Changes to a minibinder against a Flavobacterium DinB-like protein

The target is a DinB-like domain-containing protein from Flavobacterium.

Target sequence: MNTNVQKDIVETYKKLNDTLSKFSESELNLIPYQGSWTAGQVVQHIILACSGFPELFAGNTEKTTRKPDEKIKDIDGLFLNFNIKMDAPVFLQPEKKEYSKNALNMKLLKIESELLDSASKYDLTLTCLDFQVPGFDKFTMYEWIDFALVHTQRHTHQLNNIFQYITKL

Starting binder sequence: MELSALYFFRYRRLSVLAAFLPIDDDTVLVVFSAVAKDPRTGRRRSYTGAYIVKNDEELERAFEEFIDRVEEEESRRRN

Folding the sequences together gives this model.
């Protein structure tokens, strides 16, 4: 089963950008409730998590002997079936500071551009050798892109929840 | 044993995967994987470490220990 990964990247980042656009500068930096990240921190976390993917796609690979997208449903299930933790580990927490909406938007555009370039440049049917999720066989580059997009989509949902919390009384 | 959390991120020049597998109510197995890339040659090396942790302080110490081990080995190989 072939997927149009470029379309999925564009749609994922469009939804994220549309969601981010709803926040004013002050709302971006408002702590919605005790123990929560601000919306700015959530977006910064996405940026940090996605910044390594161009290097992953350039990494060590081997030919794939199964359907290259075979594990997409399993990867989607990982992110949908995890017990949701609102707090990341300390070493993953985005810096507590005021974020600029324009600066975050520019970084997201750069990451989207890099993902699209990587998706057109590399053979996505190849198996990634550099990383393996414990309990799973190695993923293809198709499957690692899906991982990146579902991670972003999960945090886009978190942003929507923050917006609704801030704006609903 | 089921995954409860999974993170992929950049730390310094490393790409790091952190996987969390609960063992019991207060104990978690955390598996760190990292890839180091030599900026001069482009060579890549993979590292893995597994740690049993009970709280955020132990988790932070485990991560620091893992990173220190990776960076010491990277330094040794460059010299």
């Amino acid at each position: 089963m072939n997927t149009n990964v470029q379309k999925d990247i564009v749609e994922t980042y469009k939804k994220l950008n549309d969601t981010l656009s709803k926040f004013s500068e002050s709302e971006l930096n408002l702590i919605p409730y005790q123990g929560s990240w601000t919306a700015g921190q959530v977006v910064q976390h996405i940026i940090l998590a996605c910044s390594g993917f161009p290097e992953l796609f350039a990494g060590n690979t081997e030919k794939t002997t199964r359907k290259p997208d075979e594990k997409i449903k399993d990867i989607d299930g990982l992110f949908l079936n995890f017990n949701i933790k609102m707090d990341a580990p300390v070493f993953l927490q985005p810096e507590k500071k005021e974020y600029s909406k324009n600066a975050l938007n520019m970084k997201l555009l750069k990451i989207e551009s890099e993902l699209l370039d990587s998706a057109s440049k590399y053979d996505l049917t190849l198996t990634c050798l550099d990383f393996q999720v414990p309990g799973f066989d190695k993923f293809t580059m198709y499957e690692w892109i899906d991982f990146a997009l579902v991670h972003t989509q999960r945090h886009t949902h978190q942003l929507n929840n923050i917006f609704q919390y801030i704006t609903k009384l | 044993m089921e995954l409860s959390a999974l993170y992929f991120f950049r730390y310094r020049r490393l790409s790091v995967l952190a996987a969390f597998l609960p063992i019991d109510d207060d104990t978690v197995l955390v598996v760190f994987s990292a890839v180091a890339k030599d900026p001069r040659t482009g060579r890549r090396r993979s590292y893995t470490g597994a740690y049993i942790v009970k709280n955020d302080e132990e988790l932070e110490r485990a991560f620091e220990e893992f990173i220190d081990r990776v960076e010491e080995e990277e330094s040794r190989r460059r010299n």

All structures and outcomes here come from computed predictions, and no affinity was measured.

1. The Phe20 to Leu mutant was predicted to bind more weakly than the baseline, the starting design, and was dropped. From the binder's second strand, Phe20 had rested against Pro89 in a target loop, whereas leucine made no lasting contact. Aromatic rings pair well with proline, and the shorter side chain may have left that surface uncovered.

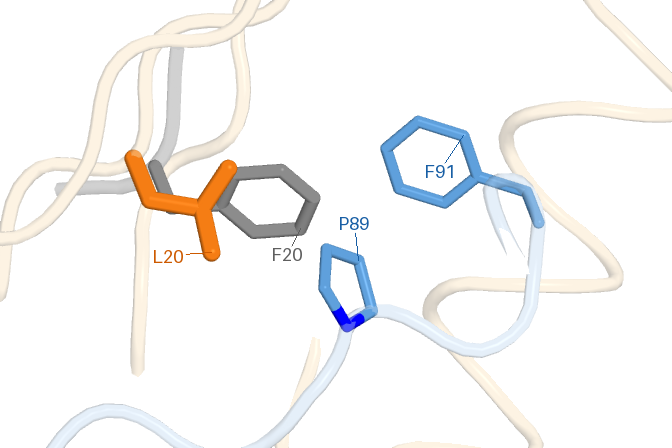
Phe20 to Leu beside target Pro89 and Phe91, with the old side chain in gray, the new one in orange and target residues in blue. Here and below, any dashes link polar atoms that lie close in one sampled model; the text follows the consensus of the predictions, so the two can differ.

2. Relative to the baseline, Phe20 to Tyr with Arg44 to Lys was expected to bind worse, and neither change was kept. Tyrosine preserved the contact with target Pro89. Arg44, on the binder's fourth strand, had lain against target Gly59 and held Glu55 by both a salt bridge and a backbone hydrogen bond. Lysine traded these for a bridge to target Asp130, and the binder also lost its Lys37 bridge to Glu55 and its Phe8 contact with Phe147. Losing hold of Glu55 was a plausible cause, though the changes were not separated.

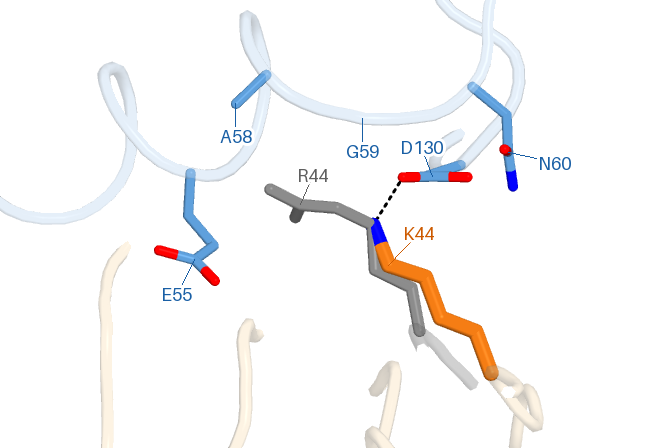
Arg44 to Lys, with target Glu55, Gly59 and Asp130.

3. In this binder, Tyr7 to Phe with Ala19 to Lys sharply reduced predicted binding and was discarded. Tyr7, on the first strand, had met target Pro89 and Leu92, while Ala19, on the second, had touched target Pro134. The mutant could not be docked reliably, so its contacts were unknown. Either removing the hydroxyl or putting a long, charged chain against a nonpolar loop could have been responsible.

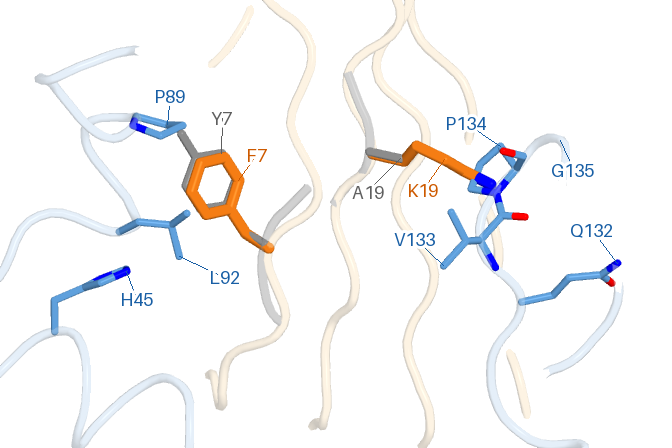
Tyr7 to Phe and Ala19 to Lys, overlaid on the earlier pose, with target His45, Pro89, Leu92 and Pro134.

4. The mutant combining Tyr7 to Trp and Leu59 to Phe was modelled as a weaker binder, so the baseline stood. Trp7 kept target Leu92, and Phe59, in the binder's helix, kept target Phe91, but both lost Pro89. The contact from binder Leu17 to Val133 and the bridge from binder Lys37 to Glu55 also disappeared. Together, the larger rings may have fitted less closely around the proline.

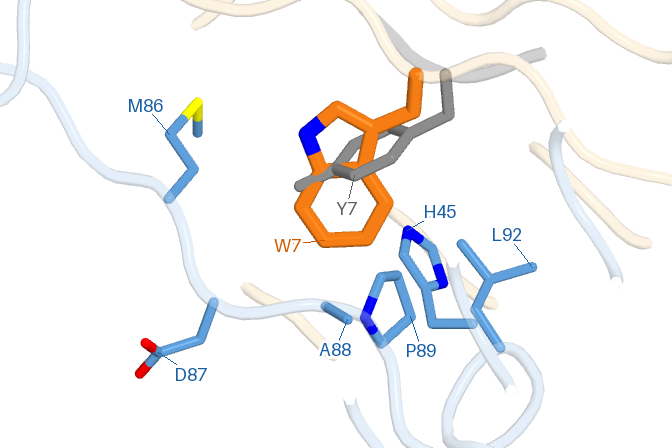
Tyr7 to Trp, with target His45, Pro89 and Leu92.

5. Against the baseline, Tyr7 to Leu with Phe63 to Ala was predicted to bind far worse and was rejected. The pair removed one binder ring from target Pro89 and Leu92 and another, in the helix, from target Phe91. No dependable model of the complex emerged. I suspect too much nonpolar surface had been taken from this one loop, although either change might have sufficed.

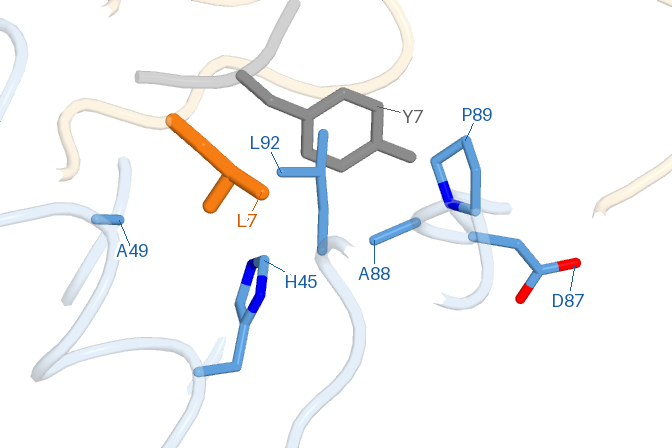
Tyr7 to Leu, with target His45, Pro89 and Leu92.

6. Changing Leu17 to Phe reduced predicted binding, and leucine stayed. On the second strand, the new ring retained leucine's contacts with target Phe131 and Val133 and also reached Trp144. However, binder Leu6 lost Val133, Phe8 lost Phe147, and Lys37 lost its bridge to Glu55. The extra bulk seemed to gain a local contact at the expense of the surrounding fit.

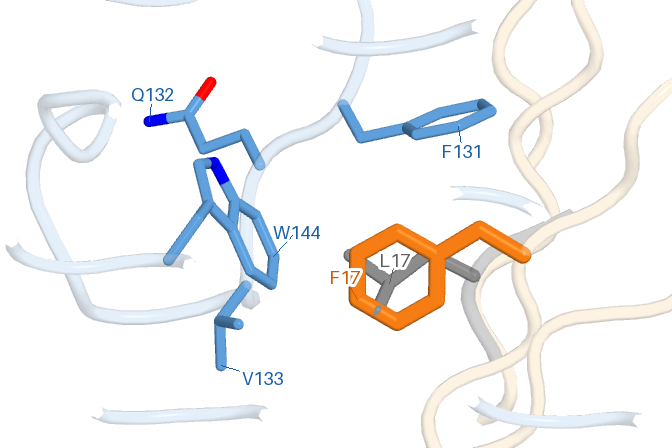
Leu17 to Phe, with target Phe131, Val133 and Trp144.

7. The Leu3 to Ile mutant and the baseline were expected to bind about equally, and the baseline was retained. In a loop near the binder's N terminus, either residue touched target Leu78 and Phe136. This patch apparently accepted a nonpolar side chain of that size wherever it branched.

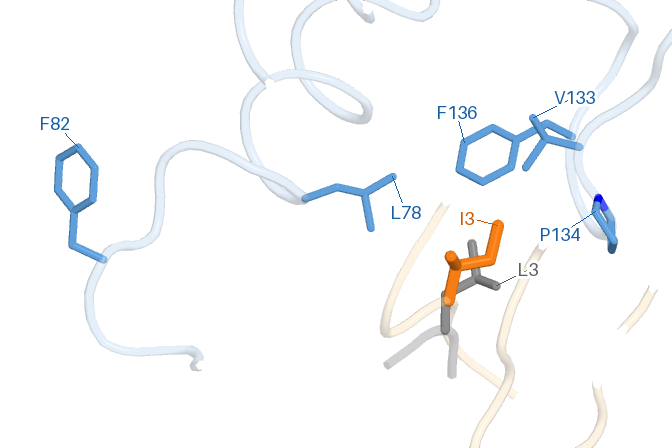
Leu3 to Ile, with target Leu78 and Phe136.

8. Relative to the baseline, Phe63 to Trp gave much the same predicted binding and was not adopted. The indole leaned from the binder's helix onto target Phe91, as the phenyl ring had. There was evidently room for a larger aromatic, but it found no new partner.

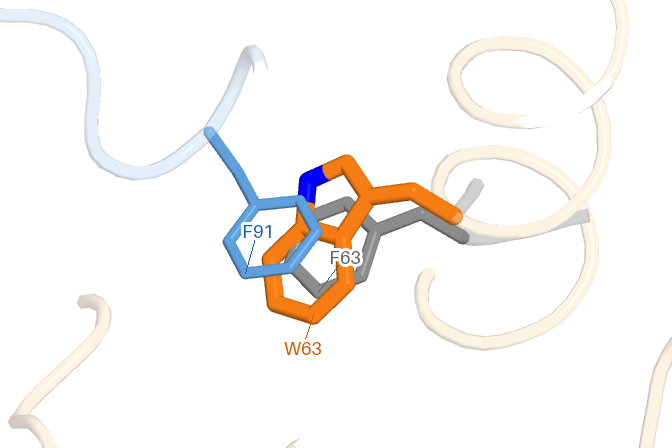
Phe63 to Trp, with target Phe91.

9. Together, Tyr7 to Glu and Leu59 to Tyr greatly reduced computed binding, and both were dropped. The original binder residues had shared target Pro89, with Tyr7 also covering Leu92 and Leu59 covering Phe91. The mutant's placement was too uncertain to interpret. A carboxylate and a bulky phenol might both suit this nonpolar loop poorly, but their effects could not be told apart.

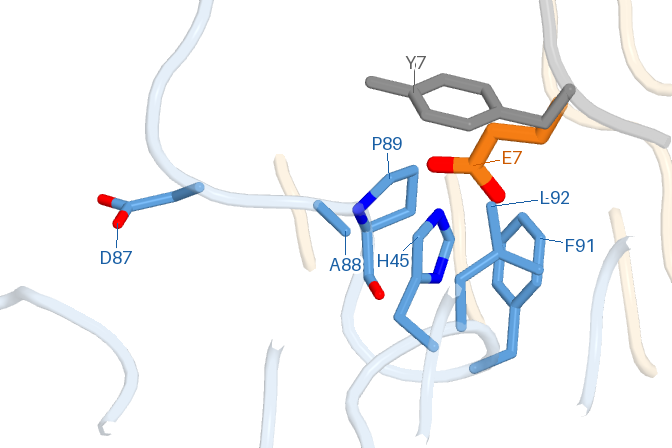
Tyr7 to Glu, overlaid on the earlier pose, with target Pro89, Phe91 and Leu92.

10. The Phe20 to Arg mutant was predicted to bind about as well as the baseline, which stayed in place. Arginine gave up target Pro89 and only grazed Asp87, while binder Arg44 lost its hydrogen bond to the Glu55 backbone. So losing the ring's contact with Pro89 could not fully account for the leucine result. Proximity to the acidic Asp87 may have compensated, but the contacts did not settle this.

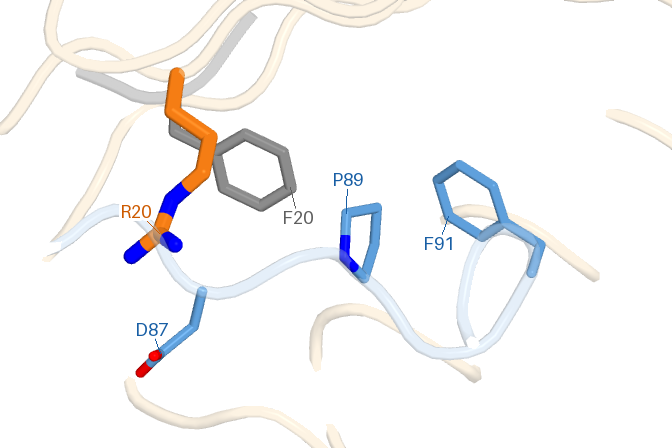
Phe20 to Arg, with target Asp87, Pro89 and Phe91.

11. Compared with the baseline, Ala5 to Tyr with Lys37 to Glu was expected to bind much worse and was set aside. Ala5, on the first strand, had made no persistent contact, while Lys37, on the third, had formed a salt bridge with target Glu55. The prediction gave no trustworthy arrangement for the mutant. Reversing the charge could have turned attraction into repulsion, though crowding by the new tyrosine was also possible.

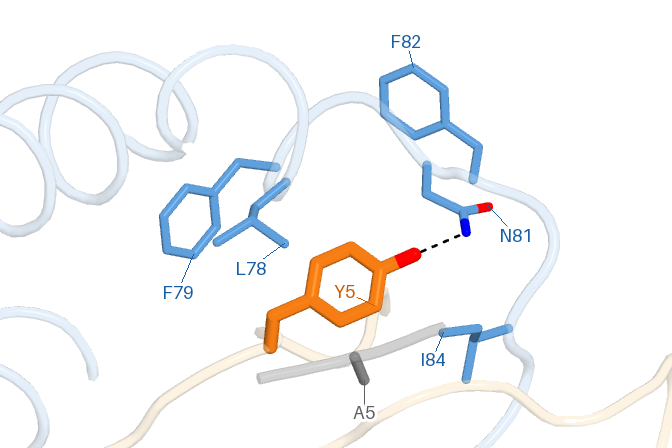
Ala5 to Tyr, with target Leu78, Phe79, Phe82 and Ile84.

12. In this binder, Phe8 to Leu with Ser33 to Gln greatly boosted predicted binding, and the mutant became the baseline. On the first strand, Leu8 kept the contacts with target Gly52, Phe53, Leu56 and Phe131, exchanging Phe147 for Trp144. On the third, Gln33 still touched Phe131 and added a hydrogen bond to the backbone of target Gln132. Binder Ala18 gained Phe91 and Leu59 gained Val90, while Leu17 lost Val133. Leucine may have seated better among the target's rings, and glutamine could reach a backbone that serine had not, but neither was tested alone.

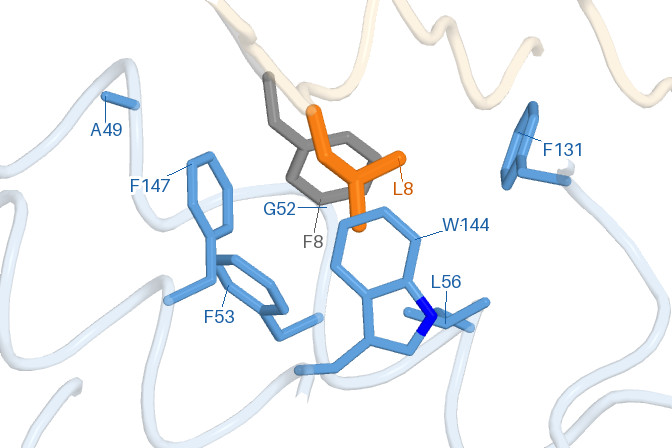
Phe8 to Leu, with target Gly52, Phe53, Leu56, Phe131, Trp144 and Phe147.

13. The mutant carrying Leu6 to Tyr and Ser15 to Leu was modelled as binding about like the new baseline and was not kept. The binder shifted on the target. On the first strand, Tyr6 held Phe147 but left Val133 and Trp144 for Ala49, Phe53, Phe79 and His151. On the second, Leu15 added Gly52, Glu55 and Leu56 to serine's contact with Phe131. Binder Tyr7 gained a hydrogen bond to His45 but lost Pro89, Leu3 traded Val133 for Phe79 and Phe147, and Leu8 lost Trp144. The gains and losses apparently cancelled.

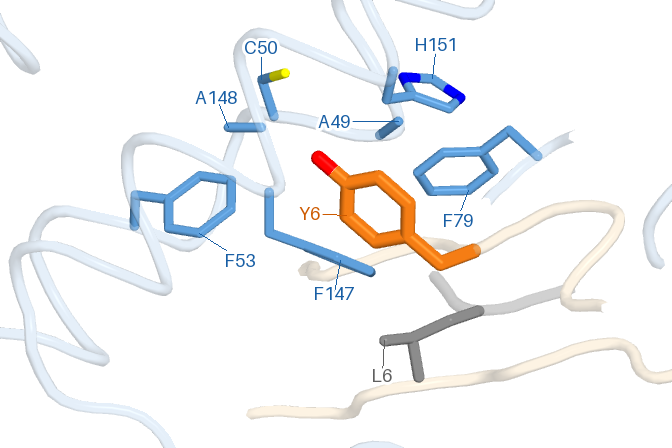
Leu6 to Tyr, with target Ala49, Phe53, Phe79, Phe147 and His151.

14. Relative to the baseline, Leu8 to Met with Val35 to Tyr was predicted to bind far worse and was discarded. Met8 retained target Phe53, Phe131 and Trp144 but lost Gly52 and Leu56. Tyr35, on the third strand, kept valine's contacts with target Asp130 and Phe131 and hydrogen-bonded to Asp130. Meanwhile, binder Arg44 lost the bridges it made in the baseline to Glu55 and Asp130, and Leu59 lost Val90. Unbranched methionine may have filled the site less well, or tyrosine may have displaced the arginine.

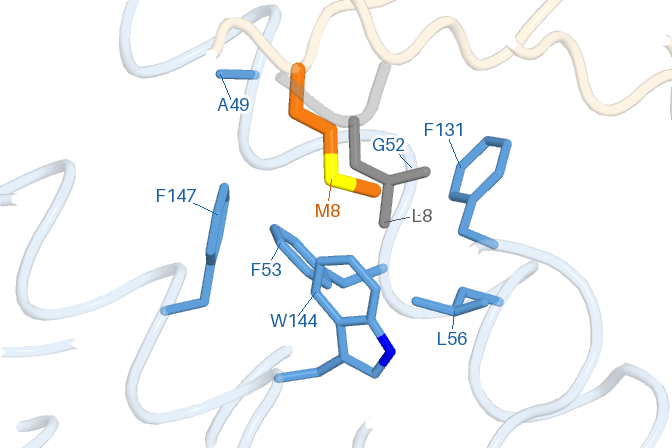
Leu8 to Met, with target Gly52, Phe53, Leu56, Phe131 and Trp144.

15. Changing Glu64 to Asp left predicted binding essentially unaltered, and glutamate stayed. Neither residue engaged the target from this spot in the binder's helix, so shortening the acid presumably mattered little. Binder Leu59 lost target Val90 without an evident cost.

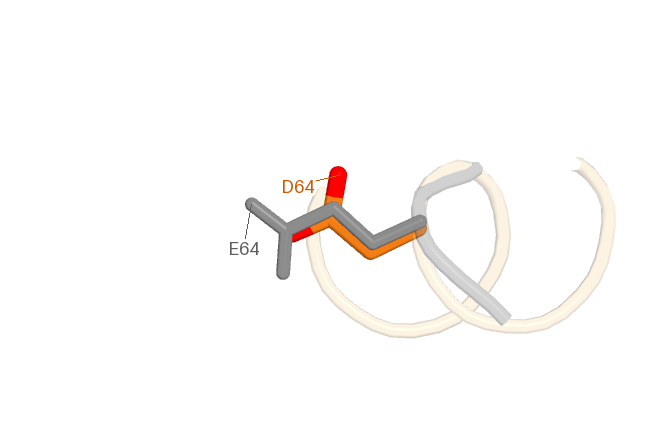
Glu64 to Asp, with no target residue near enough to be drawn.

16. The mutant with Arg44 to Met and Asp56 to Trp was expected to bind far more weakly than the baseline and was rejected. Methionine kept target Gly59 but could not reproduce the bridges to Glu55 and Asp130 or the backbone hydrogen bond. In the binder's helix, Asp56 had only brushed target Val90, whereas tryptophan lay against Phe91. Binder Arg10 left Ser51 and Gly52 to bridge to Glu55, Tyr7 gained His45, and Leu8 lost Trp144. As with Lys44, the result suggested a role for arginine's polar network, though again a second change was present.

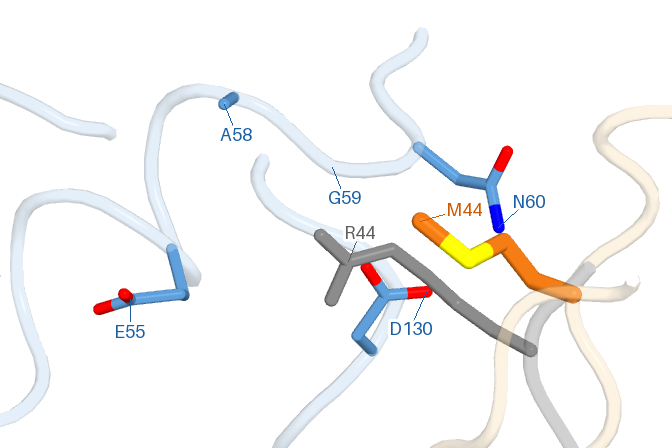
Arg44 to Met, with target Glu55, Gly59 and Asp130.

17. Relative to the baseline, Glu60 to Met was predicted to bind better, and it was carried forward. From the binder's helix, glutamate had touched target Val90. Methionine kept that contact and extended to Phe91. A flexible, uncharged side chain probably suited these nonpolar residues better than a carboxylate, which is costly to shield from water.

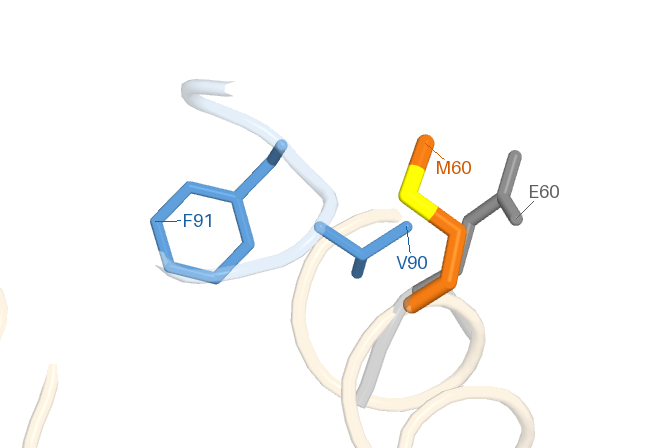
Glu60 to Met, with target Val90 and Phe91.

18. In this binder, Ala19 to Gly reduced predicted binding and was not retained. The alanine methyl had touched target Pro134, and glycine left nothing in steady contact. Losing that small nonpolar contact was a likely cause, and glycine may also have loosened the second strand.

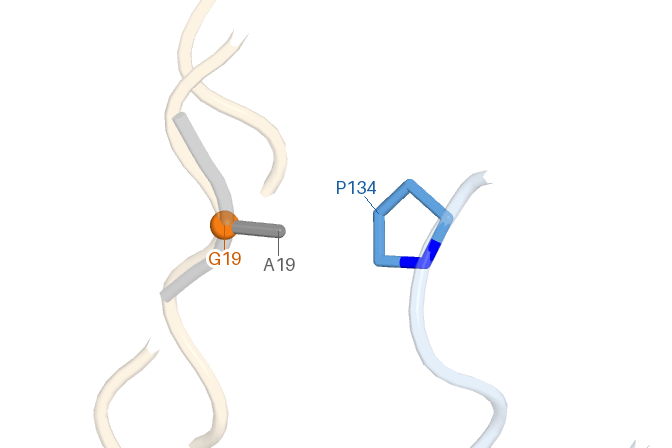
Ala19 to Gly, with target Pro134.

The best design overall carried Phe8 to Leu, Ser33 to Gln and Glu60 to Met. It was predicted to bind far better than the start, with a confidently modelled interface.

Final binder sequence: MELSALYLFRYRRLSVLAAFLPIDDDTVLVVFQAVAKDPRTGRRRSYTGAYIVKNDEELMRAFEEFIDRVEEEESRRRN

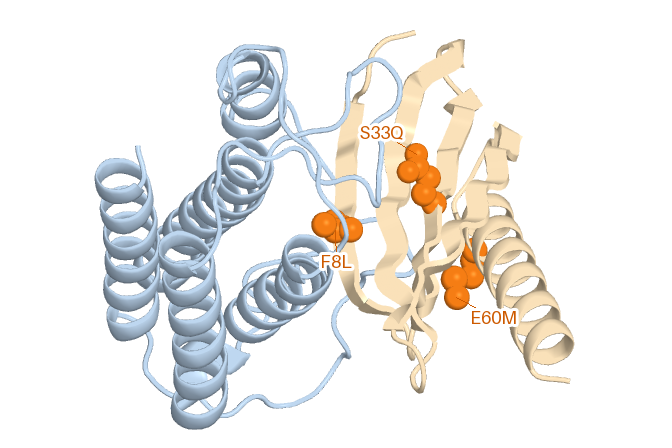
The whole final complex, with the target in pale blue, the binder in pale orange and the side chains that differ from the start as orange spheres.

The predictions favored close nonpolar coverage of two target regions. One lay where the helical residues Gly52, Phe53, Leu56, Trp144 and Phe147 met the loop from Phe131 to Pro134. There the preferred binder used medium-sized aliphatic residues at 6, 8 and 17, valine at 35 and alanine at 19, with Gln33 reaching the Gln132 backbone. Leu8 and Gln33 were supported only as a pair. The other region was the target loop from Pro89 to Leu92, covered by binder Tyr7, Phe9, Phe20, Phe32, Leu59, Met60 and Phe63. Methionine outperformed glutamate at 60, and either tested aromatic served at 63. Every mutant replacing Tyr7 fared worse, although each had a second change.

Beside these regions, the predictions favored positive binder residues, with Lys37 facing target Glu55 and Arg44 spanning Glu55 and Asp130, though this too rested on paired changes. They argued against phenylalanine at 17, glycine at 19, leucine at 20 and combinations that broke those salt bridges. Added bulk or a new contact tended to bring no predicted gain when it disturbed the fit nearby.